A tyrosine stands on a helix beside an exposed β-strand edge in the target, bacterial phosphopantetheine adenylyltransferase. The binder is a 64-residue miniprotein. All structures here are computed, and the verdicts reflect predicted interface quality rather than measured affinity.

Target sequence: MSIAERKAVYAGSFDPLTNGHLWMIEQGLSLFDQLTVAIGINPEKKYTYGIEQRLKILQDTLPNSDNLDIAYFENMYLVDYATQIGASYILRGIRSAHDYEFERGMRHTNSQLKKDITTVFLMPPRDLAEVSSSMVKGLIGPEGWEEHVAKMVPPAVFDVIRAHH

Starting binder: MPKYRIEQDEDGRIILVDADSGDIAIPPPPDEDDEDEVQILVDTGDNIRSFYMRVKDLRIEPLR

Predicted complex (target, then binder):
């Protein structure tokens, strides 16, 4: 039996990786036989951290396991990337009913493009659902920011953030 | 080990199966005191089903 039979992709910018993302990855490793954590690159978007920094953070933070791959893809639909790597599942996080309605709309479009992909949505616990890369970046600056940000990101991420600021 | 498997029946419906017995299972009632229970939505394109359970109790089987 192929180890790729229950293979999923969890995609994001990870700019930077947060404890919310880490929770999602841990759940993905529990649900599926194989998980690819993939940085999706939009050429028109400006990122705070370079692709090599974001890849290194993932490599330093995530377990070194035969069933976990770290990758990136650029300028292609997520469903096409998932198909390219032989994944039948996409794992997505949602934070609220409003996020779900948006994701459902995008899923309909993706379904018209690829019918073989199953999407699994998880709604993290509230305290993790409210942690985002944008929130982390928005807290940096004022006196004492380190204490707040350190609670929201893995240690490797905090080290990178602190070194930049 | 997972307590349940998420599978697809012959009509394409998303079903829950007891991992030990192989029988179709009814999801346990939500436990509002269990902080590990989360909403899980499985969307195959043609069918969608929601579960409110601990992720560690579940495994997803090939659905196609």

That tyrosine is Tyr100. The binder's third strand pairs with target Thr119, Phe121 and Met123, while its C-terminal loop lies across target Leu31, Tyr89 and Arg6. Mutations always refer to the binder, and the starting design is the first running best.

## Mutant 1

p.Val42Tyr, p.Ile60Asp and p.Arg64Asn come together. Val42 grazes target Thr118 and Thr119, Ile60 nestles against target Leu31, Phe32, Tyr89 and Val120, and Arg64 has no stable partner. The mutant ranks far lower and cannot be placed reliably. Putting a charge in Ile60's hydrophobic patch is one plausible cause.

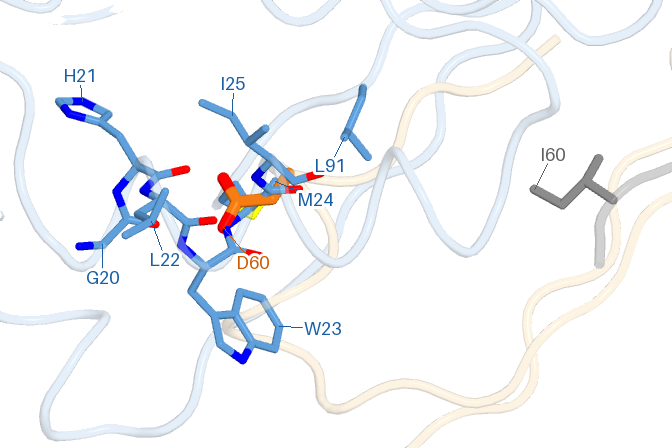
p.Ile60Asp overlaid on the earlier pose, with the old side chain gray, the new one orange, and target residues including Trp23, Met24 and Leu91 blue. Each close-up shows one of several predicted models, with close polar atoms joined by dashes; some don't hold up in repeat predictions, and the text doesn't count them.

## Mutant 2

p.Gln39Glu and p.Ile40Val alter the pairing strand, where Gln39 hydrogen-bonds backbone to backbone with target Met123 and Ile40 rests on target Leu122. The pair is predicted to impair binding. No dependable pose emerges, though valine may cover Leu122 less well.

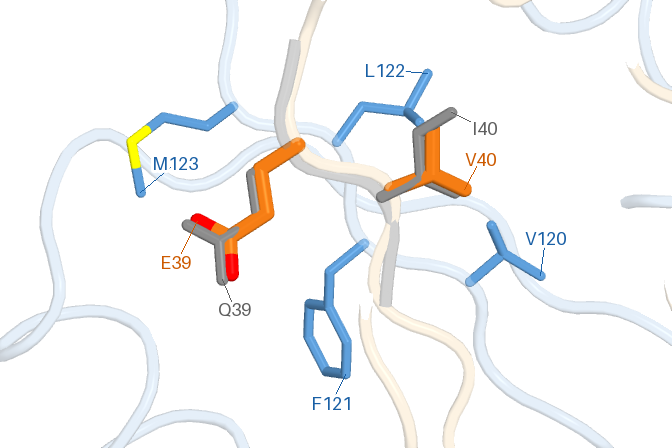
p.Gln39Glu and p.Ile40Val beside target Val120 through Met123.

## Mutant 3

p.Gln39Met accompanies p.Asp43Glu and p.Glu61Ile, which replace the salt-bridge partners of target Arg107 and Arg6, respectively. The ranking is essentially unchanged, and the starting design stays. Met39 adds packing on target Met123, and Glu43 keeps its bridge while hydrogen-bonding to target Tyr100. Ile61 loses its bridge and its bond to target Tyr89, so gains and losses may cancel.

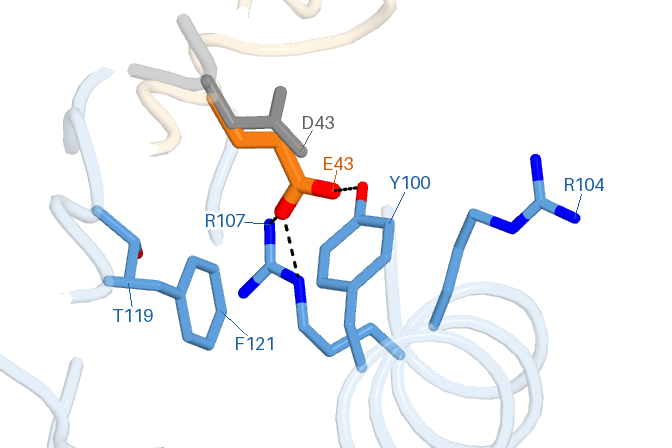
p.Asp43Glu with target Tyr100, Arg107 and Thr119.

## Mutant 4

p.Ile14Pro and p.Leu16Val change second-strand residues without lasting target contacts, while p.Val42Ile enlarges the valine skirting target Thr118 and Thr119. By the model, this mutant is less likely to bind. Its placement is uncertain; proline, lacking a backbone NH, could disturb the binder's own sheet.

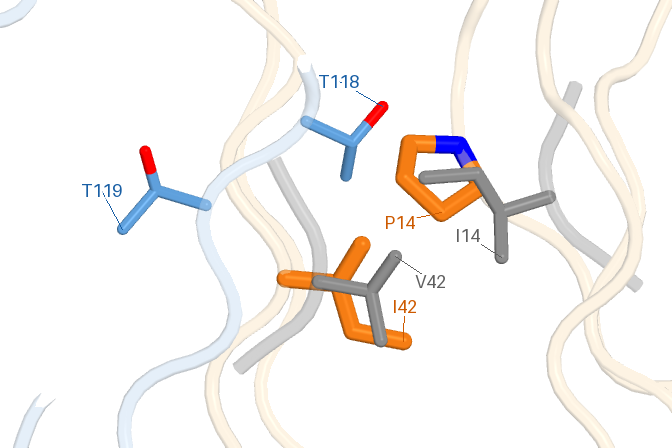
p.Val42Ile and p.Ile14Pro with target Thr118 and Thr119.

## Mutant 5

p.Leu58Arg replaces a leucine brushing target Ser30 and Leu31, and p.Ile60Val shortens the residue in the adjacent hydrophobic patch. The modelled interface deteriorates sharply, leaving no trustworthy pose. Added charge or reduced packing near Leu31 could be responsible.

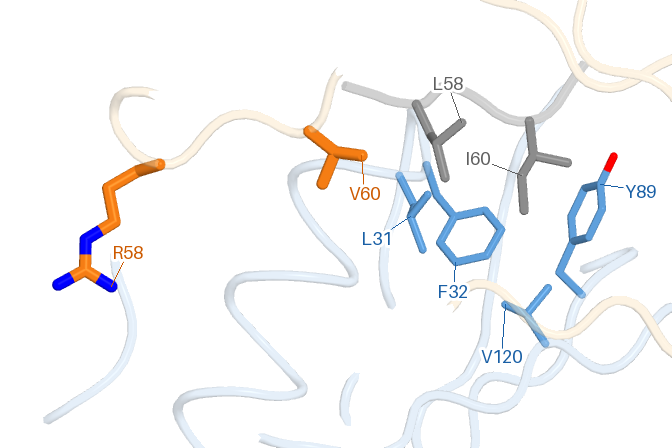
p.Ile60Val and p.Leu58Arg overlaid on the earlier pose, with target Leu31, Phe32, Tyr89 and Val120.

## Mutant 6

p.Leu41Trp enlarges a residue lying on target Tyr100 and Phe121. p.Arg59Glu reverses a charge that sits near target Arg6 and bridges to target Asp33. The mutant ranks about level and is not kept. Trp41 additionally reaches target Ile94, and the repulsion from Arg6 disappears. Losing the Asp33 bridge and binder Ile60's packing on target Phe32 and Val120 may offset this.

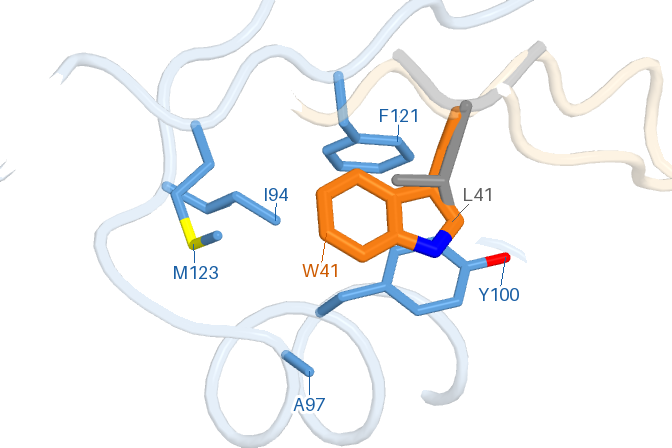
p.Leu41Trp among target Ile94, Tyr100 and Phe121.

## Mutant 7

p.Asp43Phe, p.Val55Leu and p.Pro62Tyr affect, respectively, the bridge to target Arg107, packing on target Gln27, Leu31 and Leu122, and a contact with target Arg6. Together they are predicted to impair binding severely. The complex is poorly defined, so losing the acid beside Arg107 is only a candidate explanation.

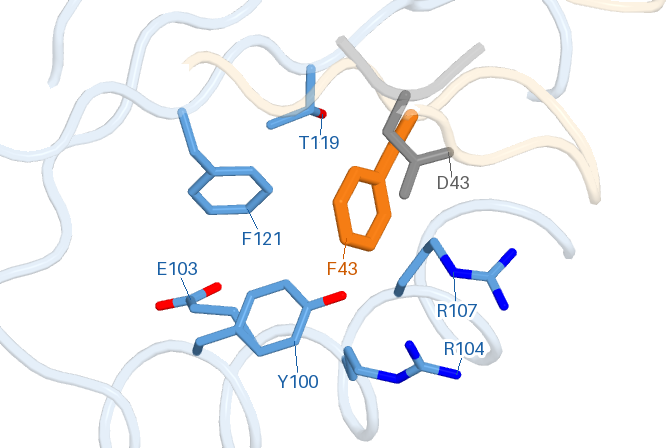
p.Asp43Phe with target Tyr100, Arg104 and Arg107.

## Mutant 8

p.Val38Arg replaces the valine against target Trp23, p.Ile60Leu reshapes the residue against target Leu31 and Tyr89, and p.Arg64Glu changes the free last residue. This combination ranks lower, with no settled binding mode. Either hydrophobic contact may fit its replacement poorly.

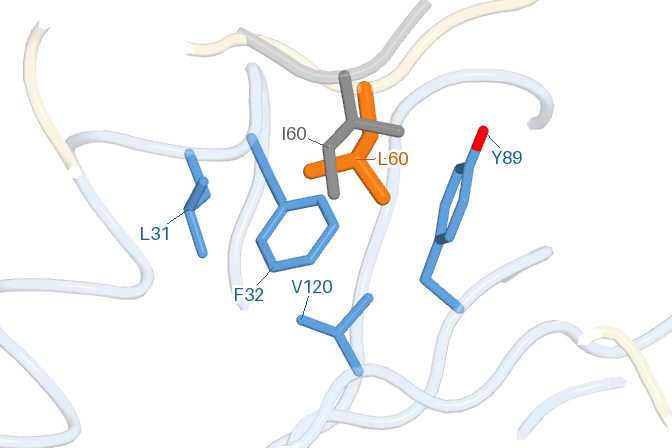
p.Ile60Leu with target Leu31, Phe32, Tyr89 and Val120.

## Mutant 9

p.Val42Tyr returns, now with p.Gly45Asp. Val42 lightly touches target Thr118 and Thr119, as Gly45 does target Arg107. Binding becomes far less likely by the model, which finds no convincing pose. Tyrosine may crowd the paired strands, or the loop may need glycine's flexibility.

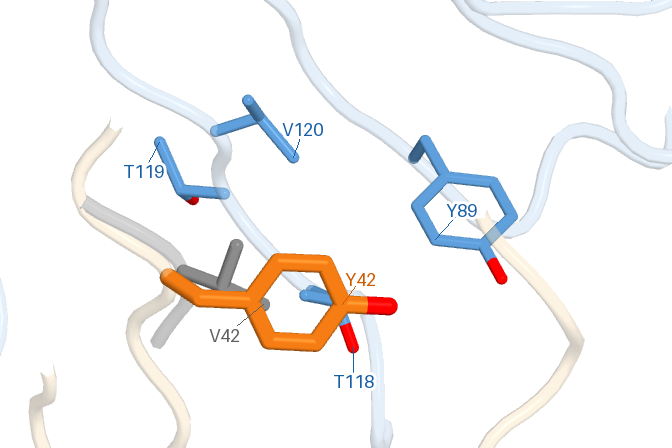
p.Val42Tyr near target Tyr89, Thr118, Thr119 and Val120.

## Mutant 10

p.Thr44Ile, p.Glu61Trp and p.Leu63Lys all fall in loops. Thr44 skims target Lys115, Ile117 and Thr118; Glu61 and Leu63 make backbone hydrogen bonds to target Tyr89, and Glu61 also bridges to target Arg6. The modelled interface deteriorates and its geometry becomes uncertain, perhaps because the tail's polar contacts are disrupted.

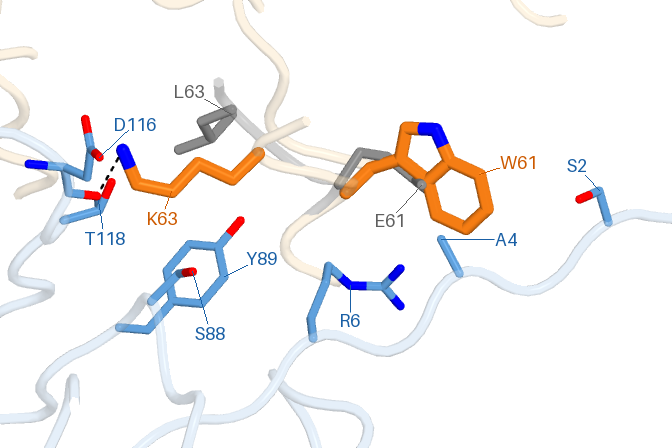
p.Leu63Lys and p.Glu61Trp with target Arg6, Tyr89 and Asp116.

## Mutant 11

p.Gln39Met, p.Leu41Ile and p.Val55Ile change the partners of target Met123, of target Tyr100 and Phe121, and of target Gln27, Leu31 and Leu122, respectively. The set is predicted to improve binding and becomes the running best. Met39 adds side-chain packing on Met123 and both isoleucines keep their predecessors' partners, although binder Ile60 leaves target Phe32. Better hydrophobic fit and isoleucine's preference for strands may contribute, but no mutation is isolated.

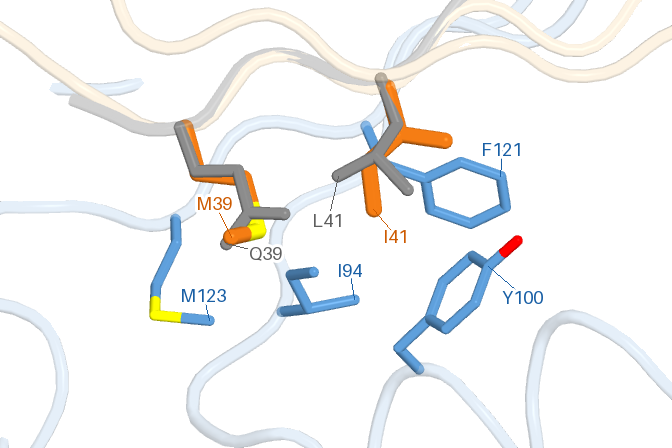
p.Leu41Ile and p.Gln39Met with target Ile94, Tyr100, Phe121 and Met123.

## Mutant 12

p.Ser21Thr and p.Ser50Thr modify serines without persistent target contacts. Predicted binding holds steady, and neither is adopted here. The threonines also stay off the interface, while binder Val38 gains a contact with target Leu122 that apparently adds little.

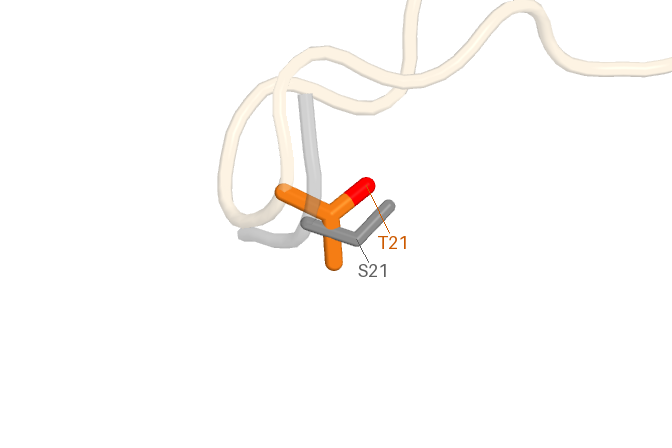
p.Ser21Thr, with no target residue near enough to draw.

## Mutant 13

p.Val42Lys puts a charge by target Thr118 and Thr119, and p.Arg59Lys replaces an arginine now leaning on target Arg6. The mutant ranks far lower and lacks a reliable pose. Since position 59 keeps its charge, Lys42 is the likelier cause, though it is not tested alone.

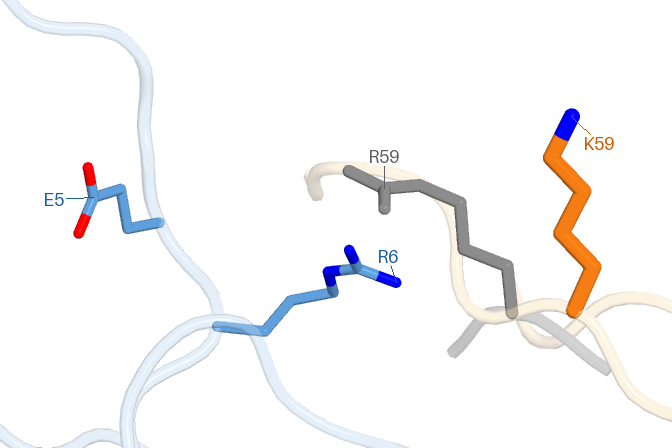
p.Arg59Lys beside target Glu5 and Arg6.

## Mutant 14

p.Ile40Lys and p.Arg59Pro replace residues resting on target Leu122 and Arg6, respectively. A large loss in predicted binding follows, without a clear docking arrangement. Lysine would suit the nonpolar Leu122 poorly, and proline may redirect the tail.

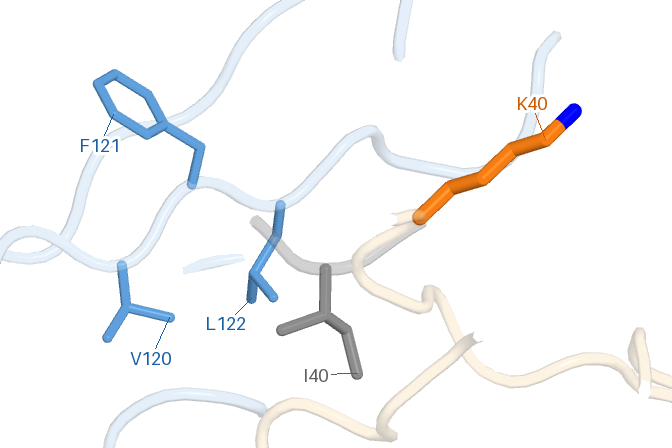
p.Ile40Lys overlaid on the earlier pose, with target Val120, Phe121 and Leu122.

## Mutant 15

p.Arg59Tyr changes the arginine beside target Arg6, and p.Glu61Pro changes a residue with a backbone bond to target Tyr89. The modelled interface improves greatly, and both mutations join the running best. Tyr59 lies against Arg6 and hydrogen-bonds to it, Pro61 retains the Tyr89 bond, and binder Ile60 gains its own backbone bond to Tyr89. Tyrosine plausibly turns repulsion into attraction while proline steadies the loop; their shares cannot be separated.

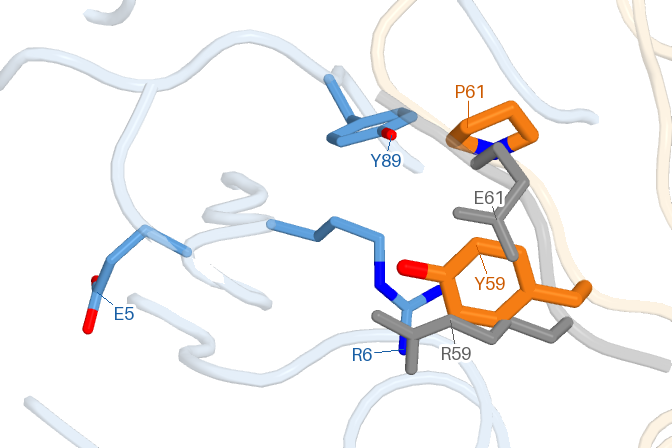
p.Arg59Tyr and p.Glu61Pro with target Glu5, Arg6 and Tyr89.

## Mutant 16

p.Thr44Gly removes a side chain grazing target Arg107, Ile117 and Thr118, while p.Ile48Leu alters one now just reaching target Tyr100 and Arg104. The result ranks far lower. Gly44 loses contact, but Leu48 packs against Tyr100 and binder Asp43 against target Thr119. These contacts do not explain the drop; a looser binder loop might.

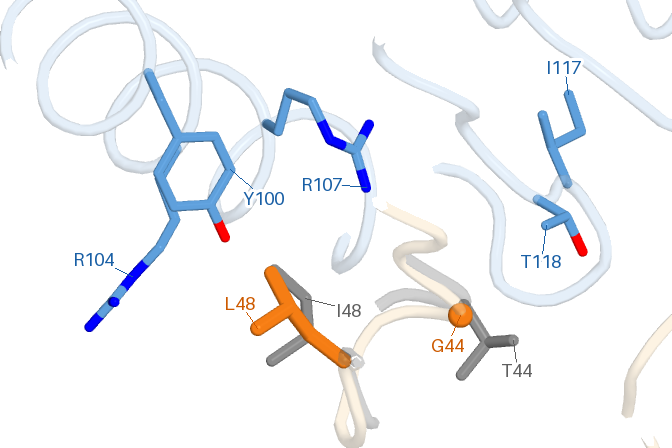
p.Ile48Leu and p.Thr44Gly with target Tyr100, Arg104, Arg107 and Thr118.

## Mutant 17

p.Ile40Phe enlarges the residue on target Leu122, and p.Asp43Gln neutralizes one currently making only a backbone bond with target Thr119. By the model, binding is much less likely. Yet Phe40 adds target Leu31 to its contacts and Gln43 keeps the bond, leaving the cause unclear. Crowding or lost attraction to target Arg107 is possible.

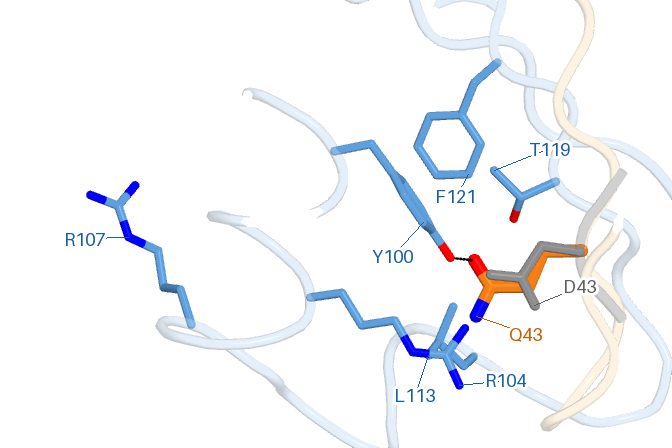
p.Asp43Gln with target Tyr100, Arg107 and Thr119.

## Mutant 18

p.Glu35Pro in a loop and p.Ser50Thr in the fourth strand replace residues with no regular target partner. The mutant ranks higher, and both are kept. Neither new residue engages the target, but binder Val38 gains target Leu122. That contact also appears in mutant 12 without benefit, so loop stiffening by Pro35 is a reasonable, unproven explanation.

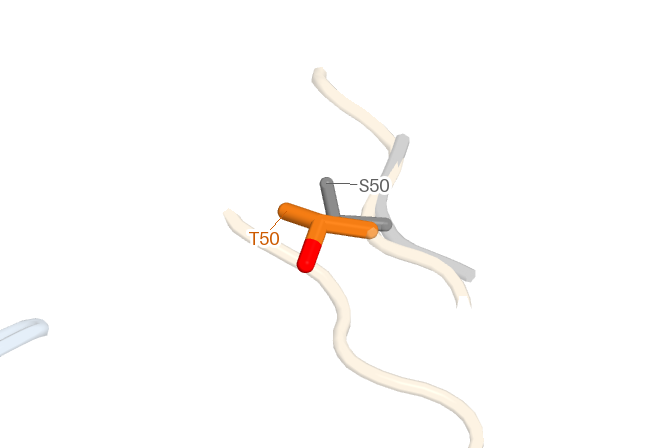
p.Ser50Thr, with no target residue within drawing range.

## What the target wants

Mutant 18 is the overall best, ranking far above the start with a confidently predicted interface. It carries p.Glu35Pro, p.Gln39Met, p.Leu41Ile, p.Ser50Thr, p.Val55Ile, p.Arg59Tyr and p.Glu61Pro.

Final binder: MPKYRIEQDEDGRIILVDADSGDIAIPPPPDEDDPDEVMIIVDTGDNIRTFYMRIKDLYIPPLR

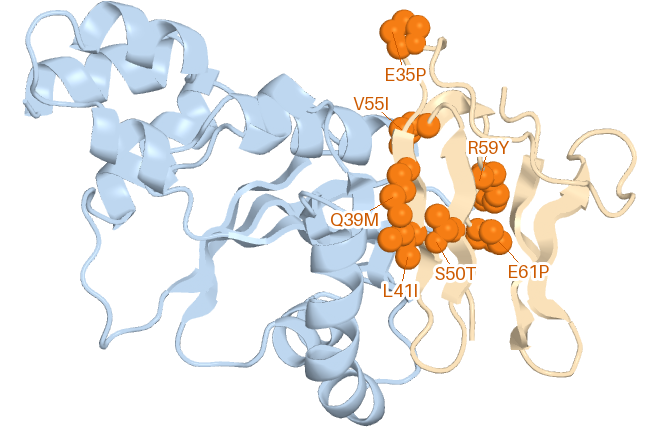
The final complex, with the target pale blue, the binder pale orange and side chains differing from the start as orange spheres.

The predictions favor a strand that extends the target's sheet, with binder positions 39, 41 and 43 pairing with target Met123, Phe121 and Thr119. Its side chains are mostly nonpolar: Val38 meets target Trp23 and Leu122, Met39 target Ala97 and Met123, and Ile40 target Leu122. Binder Ile41 and Ile48 cover target Tyr100, while an acid at 43 can hydrogen-bond to that tyrosine and bridge to target Arg107.

In the binder's tail, the model prefers Ile55 against target Leu31, Ile60 against target Val120, and Tyr59 with Pro61, presenting a neutral aromatic ring to target Arg6 and backbone to target Tyr89.

The predictions argue against charges at binder positions 38, 40, 42, 58 and 60, replacing Val42 or Ile60, removing the acid at 43, and altering the Thr44–Gly45 loop. Each of these warnings rests on mutants with several changes, so the blame on any single position remains an inference.